# Side-chain changes at the interface of a nanobody and a bacterial 3'-5' exonuclease

The target is a bacterial 3'-5' exonuclease.

Target sequence: MRYLLVDLEATCWEERGYSASKMEIIEIGAVMLATAPGPIEAEFDSFVRPLENPILSEFCTRLTGIRQEDVDSAAPFPAAFDRFIAWAGAEPYTICSWGQYDLKQFEVEFKRHGMQRPRSFGGHINVKRAYCESKGIKLCGMKRALEIAGLPLEGSHHRGIDDARNIARLAVLILPEIEARISNTESS

Starting nanobody, numbered sequentially along the chain: QVQLVESGGGLVQSGDSLRLSCTASGRDVSDFIMGWYRQAPGKRRELVADINEDGTTKYADSVKGRFTISRDNTKDTVYLQMNSLKPEDTAVYYCNAFDYEDPEHYWGKGTQVTVSS

Predicted starting complex, target first:
């Protein structure tokens, strides 16, 4: 089974009370693992132009480091997602993310654009939960998990591609255990 | 699933100091942006100060030089040291936590600060 590690960035605001459905993806960062454990086989990084709220808030820019010019020059979600899926390939993969948010955000965009979930999207693993349970620690952020693991944070934190790479470094530590559980369940 | 509890508010005179505390529970918040907002009667809630996970701070112009935000991740606590208080600082002060990885704001119930002339 291939594992696709995804980190998404989306529009966000300092004000409370906005719906998750108002948020739009502005970066897709991903890495592919051909096996567990295994090296990163391929990487993907693309900015995405938000359509309903095209002007990034100051809060969003400060949080993500993504500038208005980055999103203004990017393709909107349907075109960016087509490139992402073409890069990932047609064979099924398990989506891995640090938390549940990234998968939910894809679903929001599919609904917004009248798109269907790709057949290649297999299951989902919440690496945050799997990692923290394996280590017997409270749920924590990716940066904290790297510190506990004795691994450096590489690249710029809060950028999708760099965070996807760092999540993969943590995921390889626990994916063999998860794969072993799946094999045992199938034998039962 | 983050719970925030503020303390340290009260009634003081102009020129006095107060220190607010906010303690988080429910999960490790060391990777969150922590901050203080305030709301005076009839006004919108406004940012007073925030502090990123790396210790980088931002202050409203009206409090710069008088207020200091800090955090202690071993206690999951953020502080606001308020010096040279003015009547204009009278407000309910709210603690805020923001989770980068699952974008959502968490709010405390607030603590009253009243500055008399």
């Amino acid at each position: 089974m291939r594992y696709l590690l995804v980190d998404l960035e989306a529009t966000c605001w300092e004000e409370r009370g906005y719906s998750a459905s108002k948020m739009e993806i502005i970066e897709i960062g991903a890495v592919m693992l051909a096996t567990a454990p295994g090296p990163i086989e391929a990487e993907f990084d693309s900015f995405v132009r938000p359509l309903e709220n095209p002007i990034l808030s100051e809060f969003c820019t400060r949080l993500t480091g993504i500038r208005q010019e980055d999103v203004d020059s990017a393709a909107p979600f349907p075109a960016a997602f087509d490139r992402f899926i073409a890069w990932a390939g047609a064979e099924p993969y398990t989506i891995c993310s640090w938390g549940q948010y990234d998968l939910k955000q894809f679903e929001v965009e599919f609904k917004r654009h009248g798109m269907q979930r790709p057949r290649s999207f297999g299951g989902h693993i919440n690496v945050k939960r799997a990692y923290c349970e394996s280590k017997g620690i409270k749920l924590c952020g990716m940066k904290r998990a790297l510190e506990i693991a004795g691994l450096p944070l590489e690249g710029s934190h809060h950028r999708g591609i760099d965070d996807a790479r760092n999540i993969a470094r943590l995921a390889v530590l626990i994916l063999p255990e998860i794969e072993a559980r799946i094999s045992n369940t199938e034998s039962s | 699933q983050v719970q925030l509890v503020e303390s340290g508010g009260g009634l003081v005179q102009s020129g006095d100091s107060l220190r607010l505390s906010c303690t988080a529970s429910g999960r490790d918040v060391s990777d969150f942006i922590m901050g203080w907002y305030r709301q005076a009667p009839g006004k919108r809630r406004e940012l007073v100060a925030d502090i990123n996970e790396d210790g980088t701070t931002k202050y409203a112009d009206s409090v710069k030089g008088r207020f200091t935000i800090s955090r202690d991740n071993t206690k999951d606590t953020v502080y606001l040291q308020m010096n040279s208080l003015k009547p204009e600082d009278t407000a309910v002060y709210y603690c805020n936590a923001f989770d980068y990885e699952d974008p959502e704001h968490y709010w405390g119930k607030g603590t009253q600060v009243t500055v008399s002339s």

All structures and effects on binding described here come from computation, with no experimental measurement behind them.

## CDR1 and CDR3

The first variant, Asp31Phe + Phe98Leu + Tyr100Gln + Pro103Gly, is computed to be highly unfavorable. In the starting nanobody, Asp31 hydrogen-bonds to the target backbone at Lys143 and Arg144, while the other three residues cover the target's Phe59, Leu63, His158, Met23 and Tyr101. The variant yields no reliable model of the complex, so the loss cannot be traced to one change.

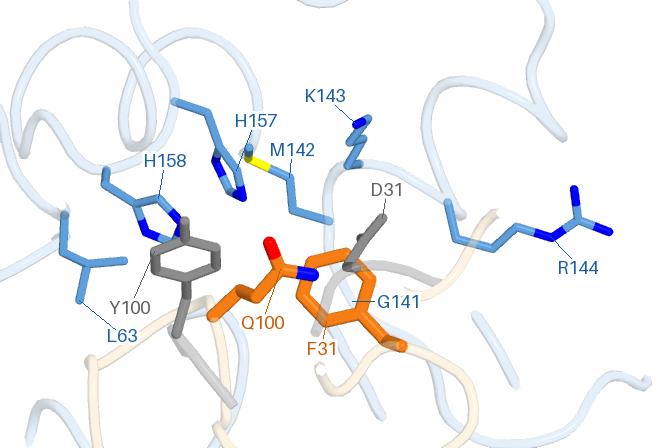
Asp31Phe and Tyr100Gln near the target's Leu63, Lys143, Arg144 and His158, with old side chains in gray, new ones in orange and target residues in blue. Only one of the repeated predictions is pictured each time, with dashes for its possible hydrogen bonds; the text follows the consensus of the predictions, so the two can differ.

## CDR1 and CDR2

With Asp28Phe + Asn52Ile + Glu53Asp + Thr56Val, predicted binding is much stronger. Position 28 gives up a salt bridge to the target's Arg144 and a backbone hydrogen bond to Leu139, and its new ring lies against Lys138, Cys140 and Arg144. Ile52 reaches the target's Arg62, where asparagine had no lasting contact, and Asp53 hydrogen-bonds to His157 as well as His158. Val56 makes no stable contact. Added nonpolar packing may explain the gain, and all four changes are carried forward.

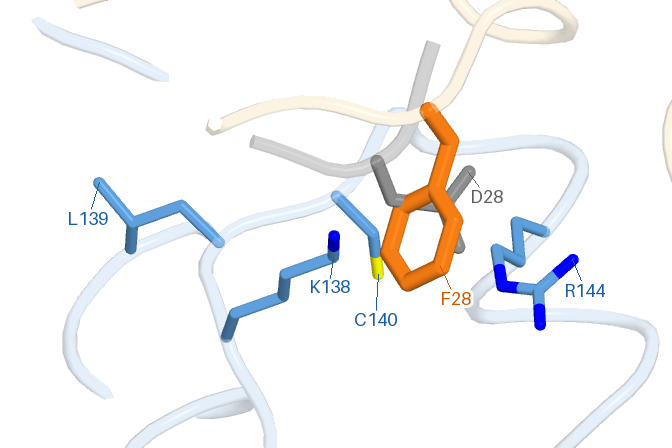
Asp28Phe beside the target's Lys138, Leu139, Cys140 and Arg144.

Ile33Val is computed to be favorable and is also kept. Valine stays on the target's Phe59 but no longer reaches Leu63, which the binder's Ile52 now touches, and Asp53 gains a salt bridge to the target's Lys143. The smaller side chain may let CDR2 settle closer.

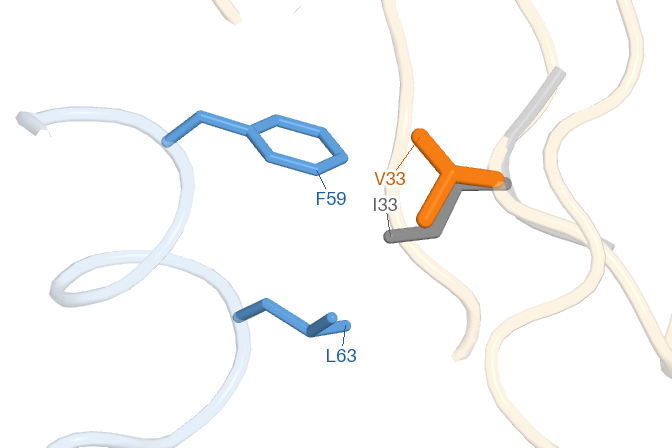
Ile33Val next to the target's Phe59 and Leu63.

## The CDR3 contact surface

Phe98Leu + Glu101Arg + Asp102Ala gives stronger predicted binding and becomes the best design so far. The pose shifts, and position 98 moves from the target's Phe59 to Glu14. Arg101 rests on the target's Tyr101, giving up the glutamate's bonds to Trp98, Lys128 and Met142, while Ala102 only grazes the target. The binder's Tyr100 gains packing on Cys12 and Phe59 and a hydrogen bond to His158, so the benefit may come from reseating the whole loop.

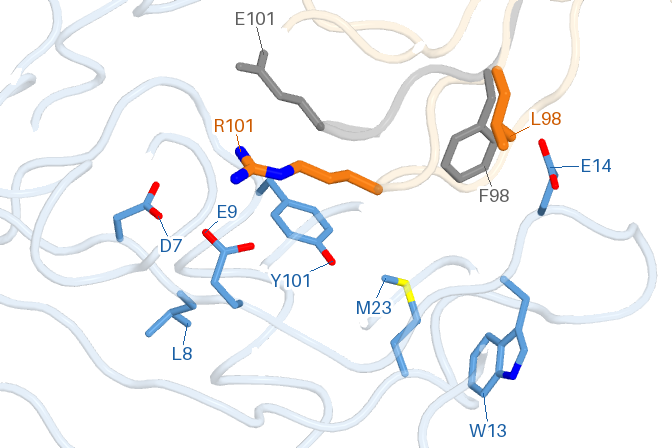
Glu101Arg and Phe98Leu near the target's Glu9, Glu14, Met23 and Tyr101, with the old binder laid onto the new pose.

## Contacts across the three loops

Predicted binding is essentially unchanged by Phe28Lys + Val33Pro + Asp54Asn, which is not adopted. Lys28 loses the phenylalanine's contact with the target's Cys140, Pro33 preserves packing on Phe59, and position 54 remains peripheral. New packing by the binder's Ile52 and Leu98 may offset the loss.

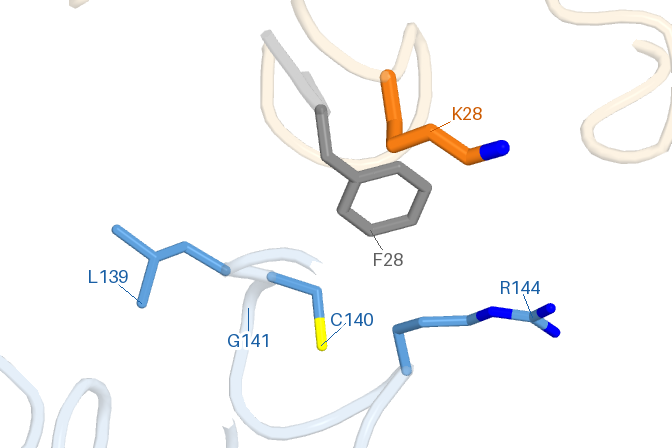
Phe28Lys near the target's Leu139, Cys140 and Arg144.

Asp50Phe + Asp54Leu + Arg101Ile makes predicted binding far weaker, and no dependable pose emerges. Asp50 forms a salt bridge with the target's Arg62 that phenylalanine cannot replace, and Arg101 packs on the target's Tyr101. Either loss could matter more than that of Asp54, which scarcely meets the target.

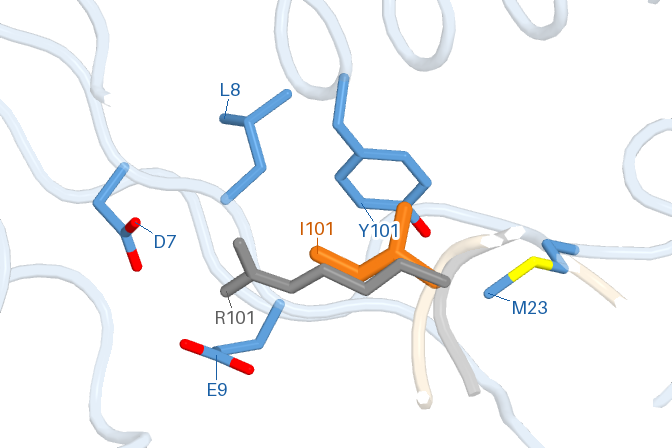
Arg101Ile near the target's Glu9, Met23 and Tyr101, with the variant laid onto the earlier design's pose.

The combination Ser30Asp + Ile52Asn + Asp53Glu + Pro103Arg is computed to be strongly unfavorable. Asp30 adds a hydrogen bond to the target's Gly141 backbone, but Asn52 only brushes Leu63, where isoleucine packed, and Glu53 loses the hydrogen bonds to Lys143, His157 and His158. Arg103 moves to the target's Met23, leaving the proline's site on Ser19 and Ala20. The losses in CDR2 and CDR3 apparently outweigh the gain in CDR1.

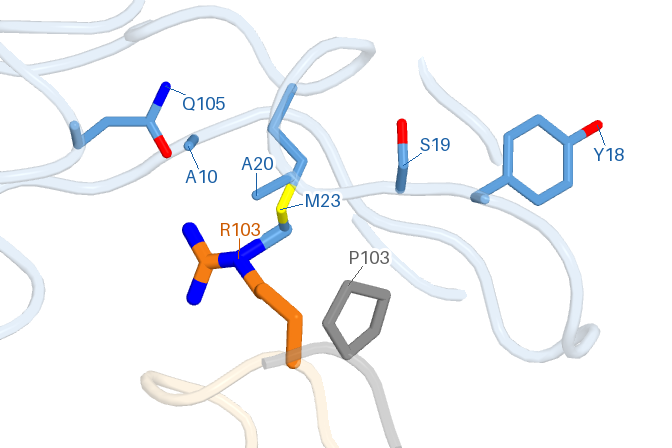
Pro103Arg among the target's Tyr18, Ser19, Ala20 and Met23.

For Asp31Trp + Ile52Tyr, predicted binding is much weaker, and the complex cannot be modelled with confidence. The original residues sit against the target's Gly141 and Leu63, respectively, and there may be too little room for a large ring at one or both sites.

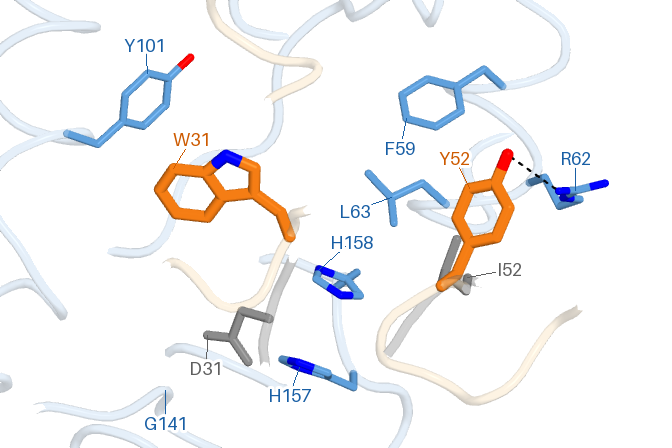
Ile52Tyr and Asp31Trp near the target's Phe59, Arg62, Leu63 and Gly141.

Phe28Asp + Ile52Asp + Pro103Lys is computed to be very unfavorable. Asp28 still touches the target's Cys140, and Lys103 trades the contact with Ser19 for Tyr18 and Met23. Asp52, however, almost loses Leu63, a nonpolar neighbor poorly suited to a carboxylate. Removing proline may also loosen CDR3, and new salt bridges elsewhere do not compensate.

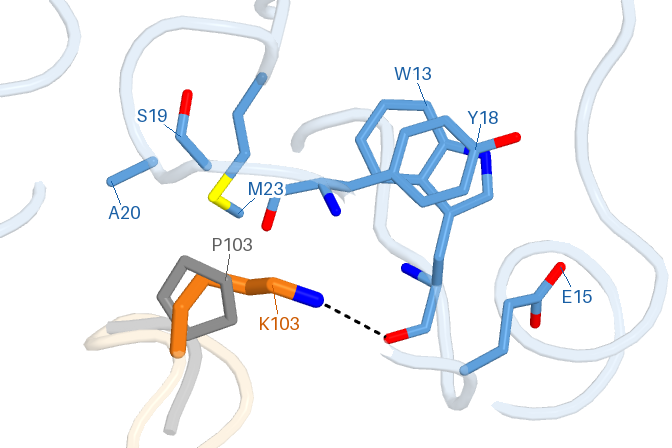
Pro103Lys beside the target's Tyr18, Ser19, Ala20 and Met23.

## Positions 54, 98 and 31

Asp54Asn alone is computed to be neutral and is not retained. The aspartate only skims the target's Lys143, and asparagine has no persistent contact, suggesting that this charge contributes little.

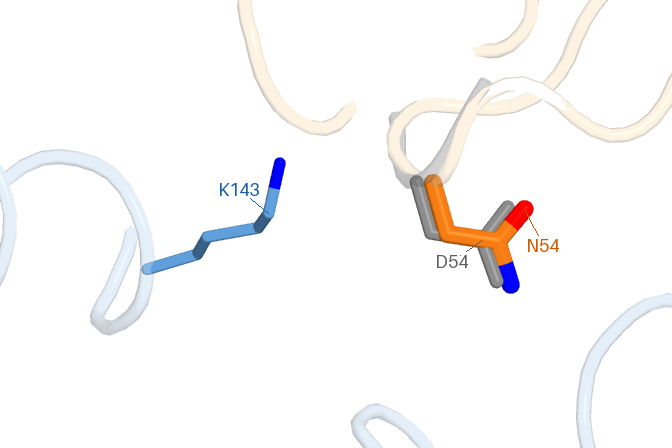
Asp54Asn near the target's Lys143.

Leu98Val weakens predicted binding. Leucine packs against the target's Glu14, which valine hardly reaches. The position appears to need the extra length to span the gap.

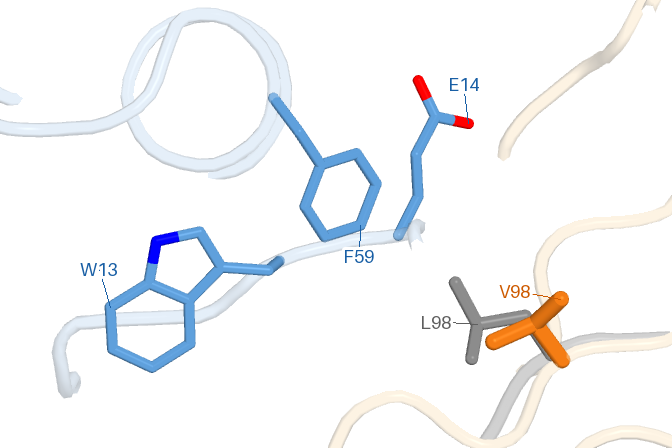
Leu98Val near the target's Trp13, Glu14 and Phe59.

Asp31Ser leaves predicted binding about the same, so aspartate stays. Serine loses the contact with the target's Gly141, which therefore seems dispensable in this pose.

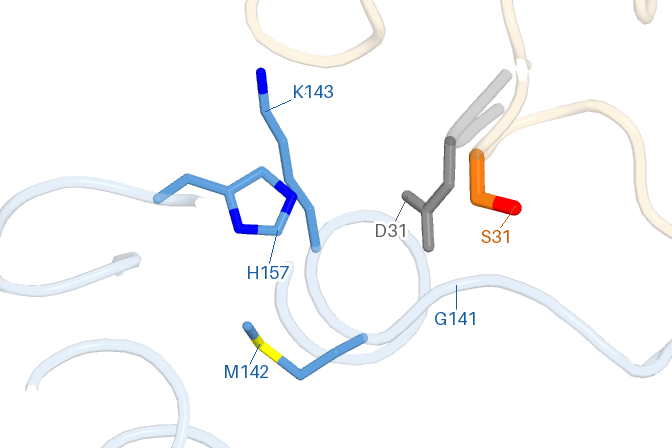
Asp31Ser near the target's Gly141, Met142 and Lys143.

## Packing around Phe59, Leu63 and the neighboring target loops

Phe28Ile + Val33Ile + Leu98Phe is computed to be unfavorable. Ile28 extends from the target's Cys140 to Lys138 and Leu139, Ile33 remains on Phe59, and Phe98 adds Trp13 and Phe59 to its contact with Glu14. Meanwhile, the binder's Pro103 and His105 lose their packing on Ala20 and Arg16. Extra bulk may displace CDR3, and the result agrees with the earlier preference for valine at 33.

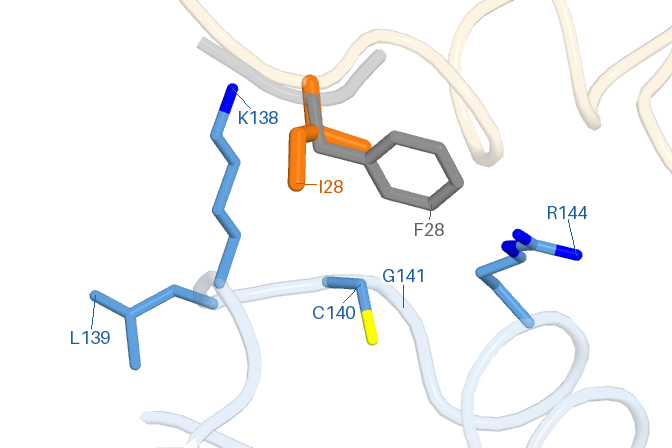
Phe28Ile against the target's Lys138, Leu139 and Cys140.

Predicted binding is far weaker with Asp50Glu + Ile52Leu + Arg101Tyr + Pro103Gly. Glu50 keeps the salt bridge to the target's Arg62, and the new side chains at 52 and 101 keep their partners while adding Arg62 and Met23, respectively. Gly103 abandons the target's Ser19 and Ala20. These contacts do not fully explain so large a drop, though exchanging rigid proline for flexible glycine could contribute.

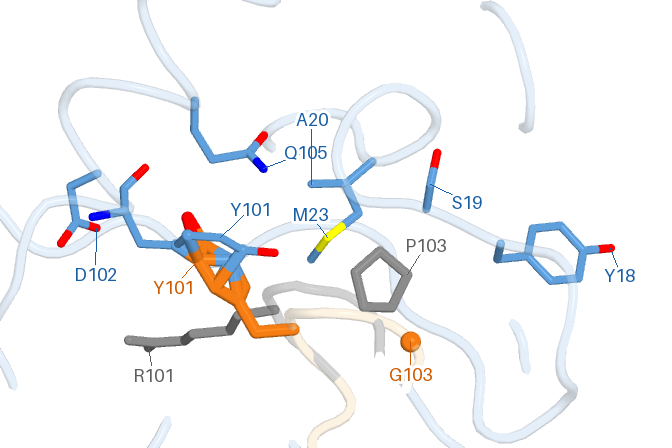
Arg101Tyr and Pro103Gly near the target's Tyr18, Ala20, Met23 and Tyr101.

Asp31Ser + Leu98Glu + Tyr100Leu + His105Pro is computed to be severely unfavorable and gives no credible pose. Since Ser31 is tolerated alone, the CDR3 changes are the likelier cause. Glu98 would bring a like charge to the target's Glu14, and Leu100 lacks the ring that spans Cys12, Phe59 and Leu63. Pro105 cannot reproduce the histidine's hydrogen bond to the Glu14 backbone.

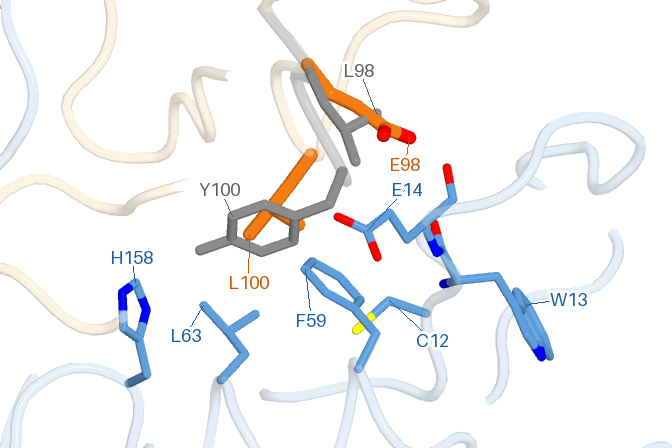
Tyr100Leu and Leu98Glu near the target's Cys12, Glu14, Phe59 and Leu63, with the variant laid onto the earlier design's pose.

## The polar margins and the histidine pair

Asp31Asn + Asp54Glu + His105Asn results in weaker predicted binding. Asn31 draws away from the target's Gly141, and Glu54 reaches a salt bridge with Lys143 but also approaches the like-charged Glu147. Asn105 remains on the target's Arg16 without the hydrogen bond to Glu14. That loss, along with reduced contact by the binder's Asp53, may outweigh the new ion pair.

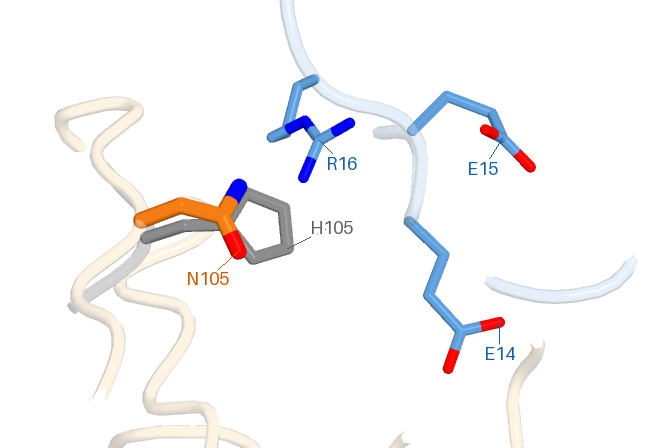
His105Asn beside the target's Glu14, Glu15 and Arg16.

Asp53Trp + Arg101Lys is computed to be favorable, and the pair enters the best design so far. Tryptophan packs on the target's His158 and gives up the aspartate's hydrogen bonds, while lysine takes arginine's place on the target's Tyr101. The binder's Ile52 and Leu98 gain packing on Arg62 and Phe59. A broad ring against histidine is a plausible source of the gain, but neither change is tested alone.

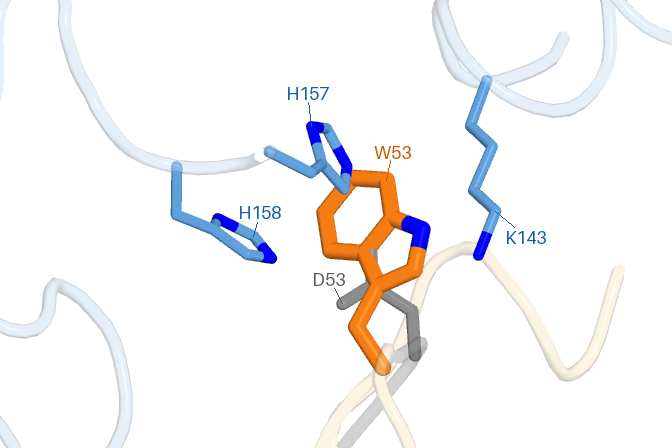
Asp53Trp near the target's Lys143, His157 and His158.

With Tyr100Lys, predicted binding is weaker, and tyrosine is retained. Lysine forms a salt bridge with the target's Glu9 and still touches Leu63, but it loses Cys12 and Phe59. Aromatic packing seems to be worth more here than an ion pair.

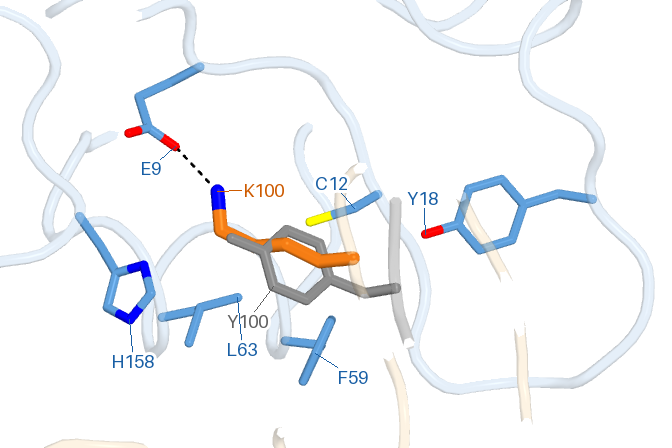
Tyr100Lys among the target's Glu9, Cys12, Phe59 and Leu63.

## The assembled interface

The best design overall carries Asp28Phe + Ile33Val + Asn52Ile + Glu53Trp + Thr56Val + Phe98Leu + Glu101Lys + Asp102Ala. Its interface is modelled with confidence, and its predicted binding is much stronger than that of the starting nanobody.

Its sequence is: QVQLVESGGGLVQSGDSLRLSCTASGRFVSDFVMGWYRQAPGKRRELVADIIWDGVTKYADSVKGRFTISRDNTKDTVYLQMNSLKPEDTAVYYCNALDYKAPEHYWGKGTQVTVSS

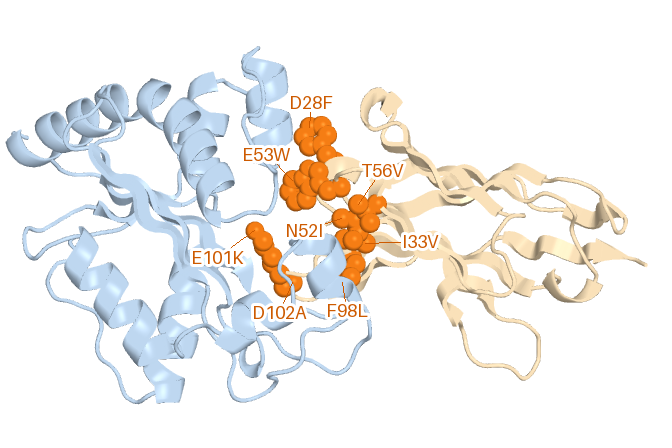
The whole final complex, with the target in pale blue, the binder in pale orange and side chains that differ from the start as orange spheres.

The predictions favor close nonpolar coverage of the target's helical Phe59 and Leu63. Single changes support a compact valine at binder position 33, leucine over valine at 98 and tyrosine over lysine at 100. Isoleucine at 52 and proline at 103, the latter on the target's Ser19 and Ala20, also appear important: every variant replacing either is computed to be much less favorable, although always with other changes present.

Around this core, the favored design places rings at 28 and 53 against the target's Cys140 and His158, and a long basic side chain at 101 against the target's Tyr101. It keeps salt bridges from Asp50 and Lys58 to the target's Arg62 and Glu58, and a hydrogen bond from His105 to the target's Glu14 backbone. Positions 31 and 54 tolerate serine and asparagine, respectively. The predictions argue against large rings at 31, against extra bulk at 33, and against giving up central packing to gain a salt bridge.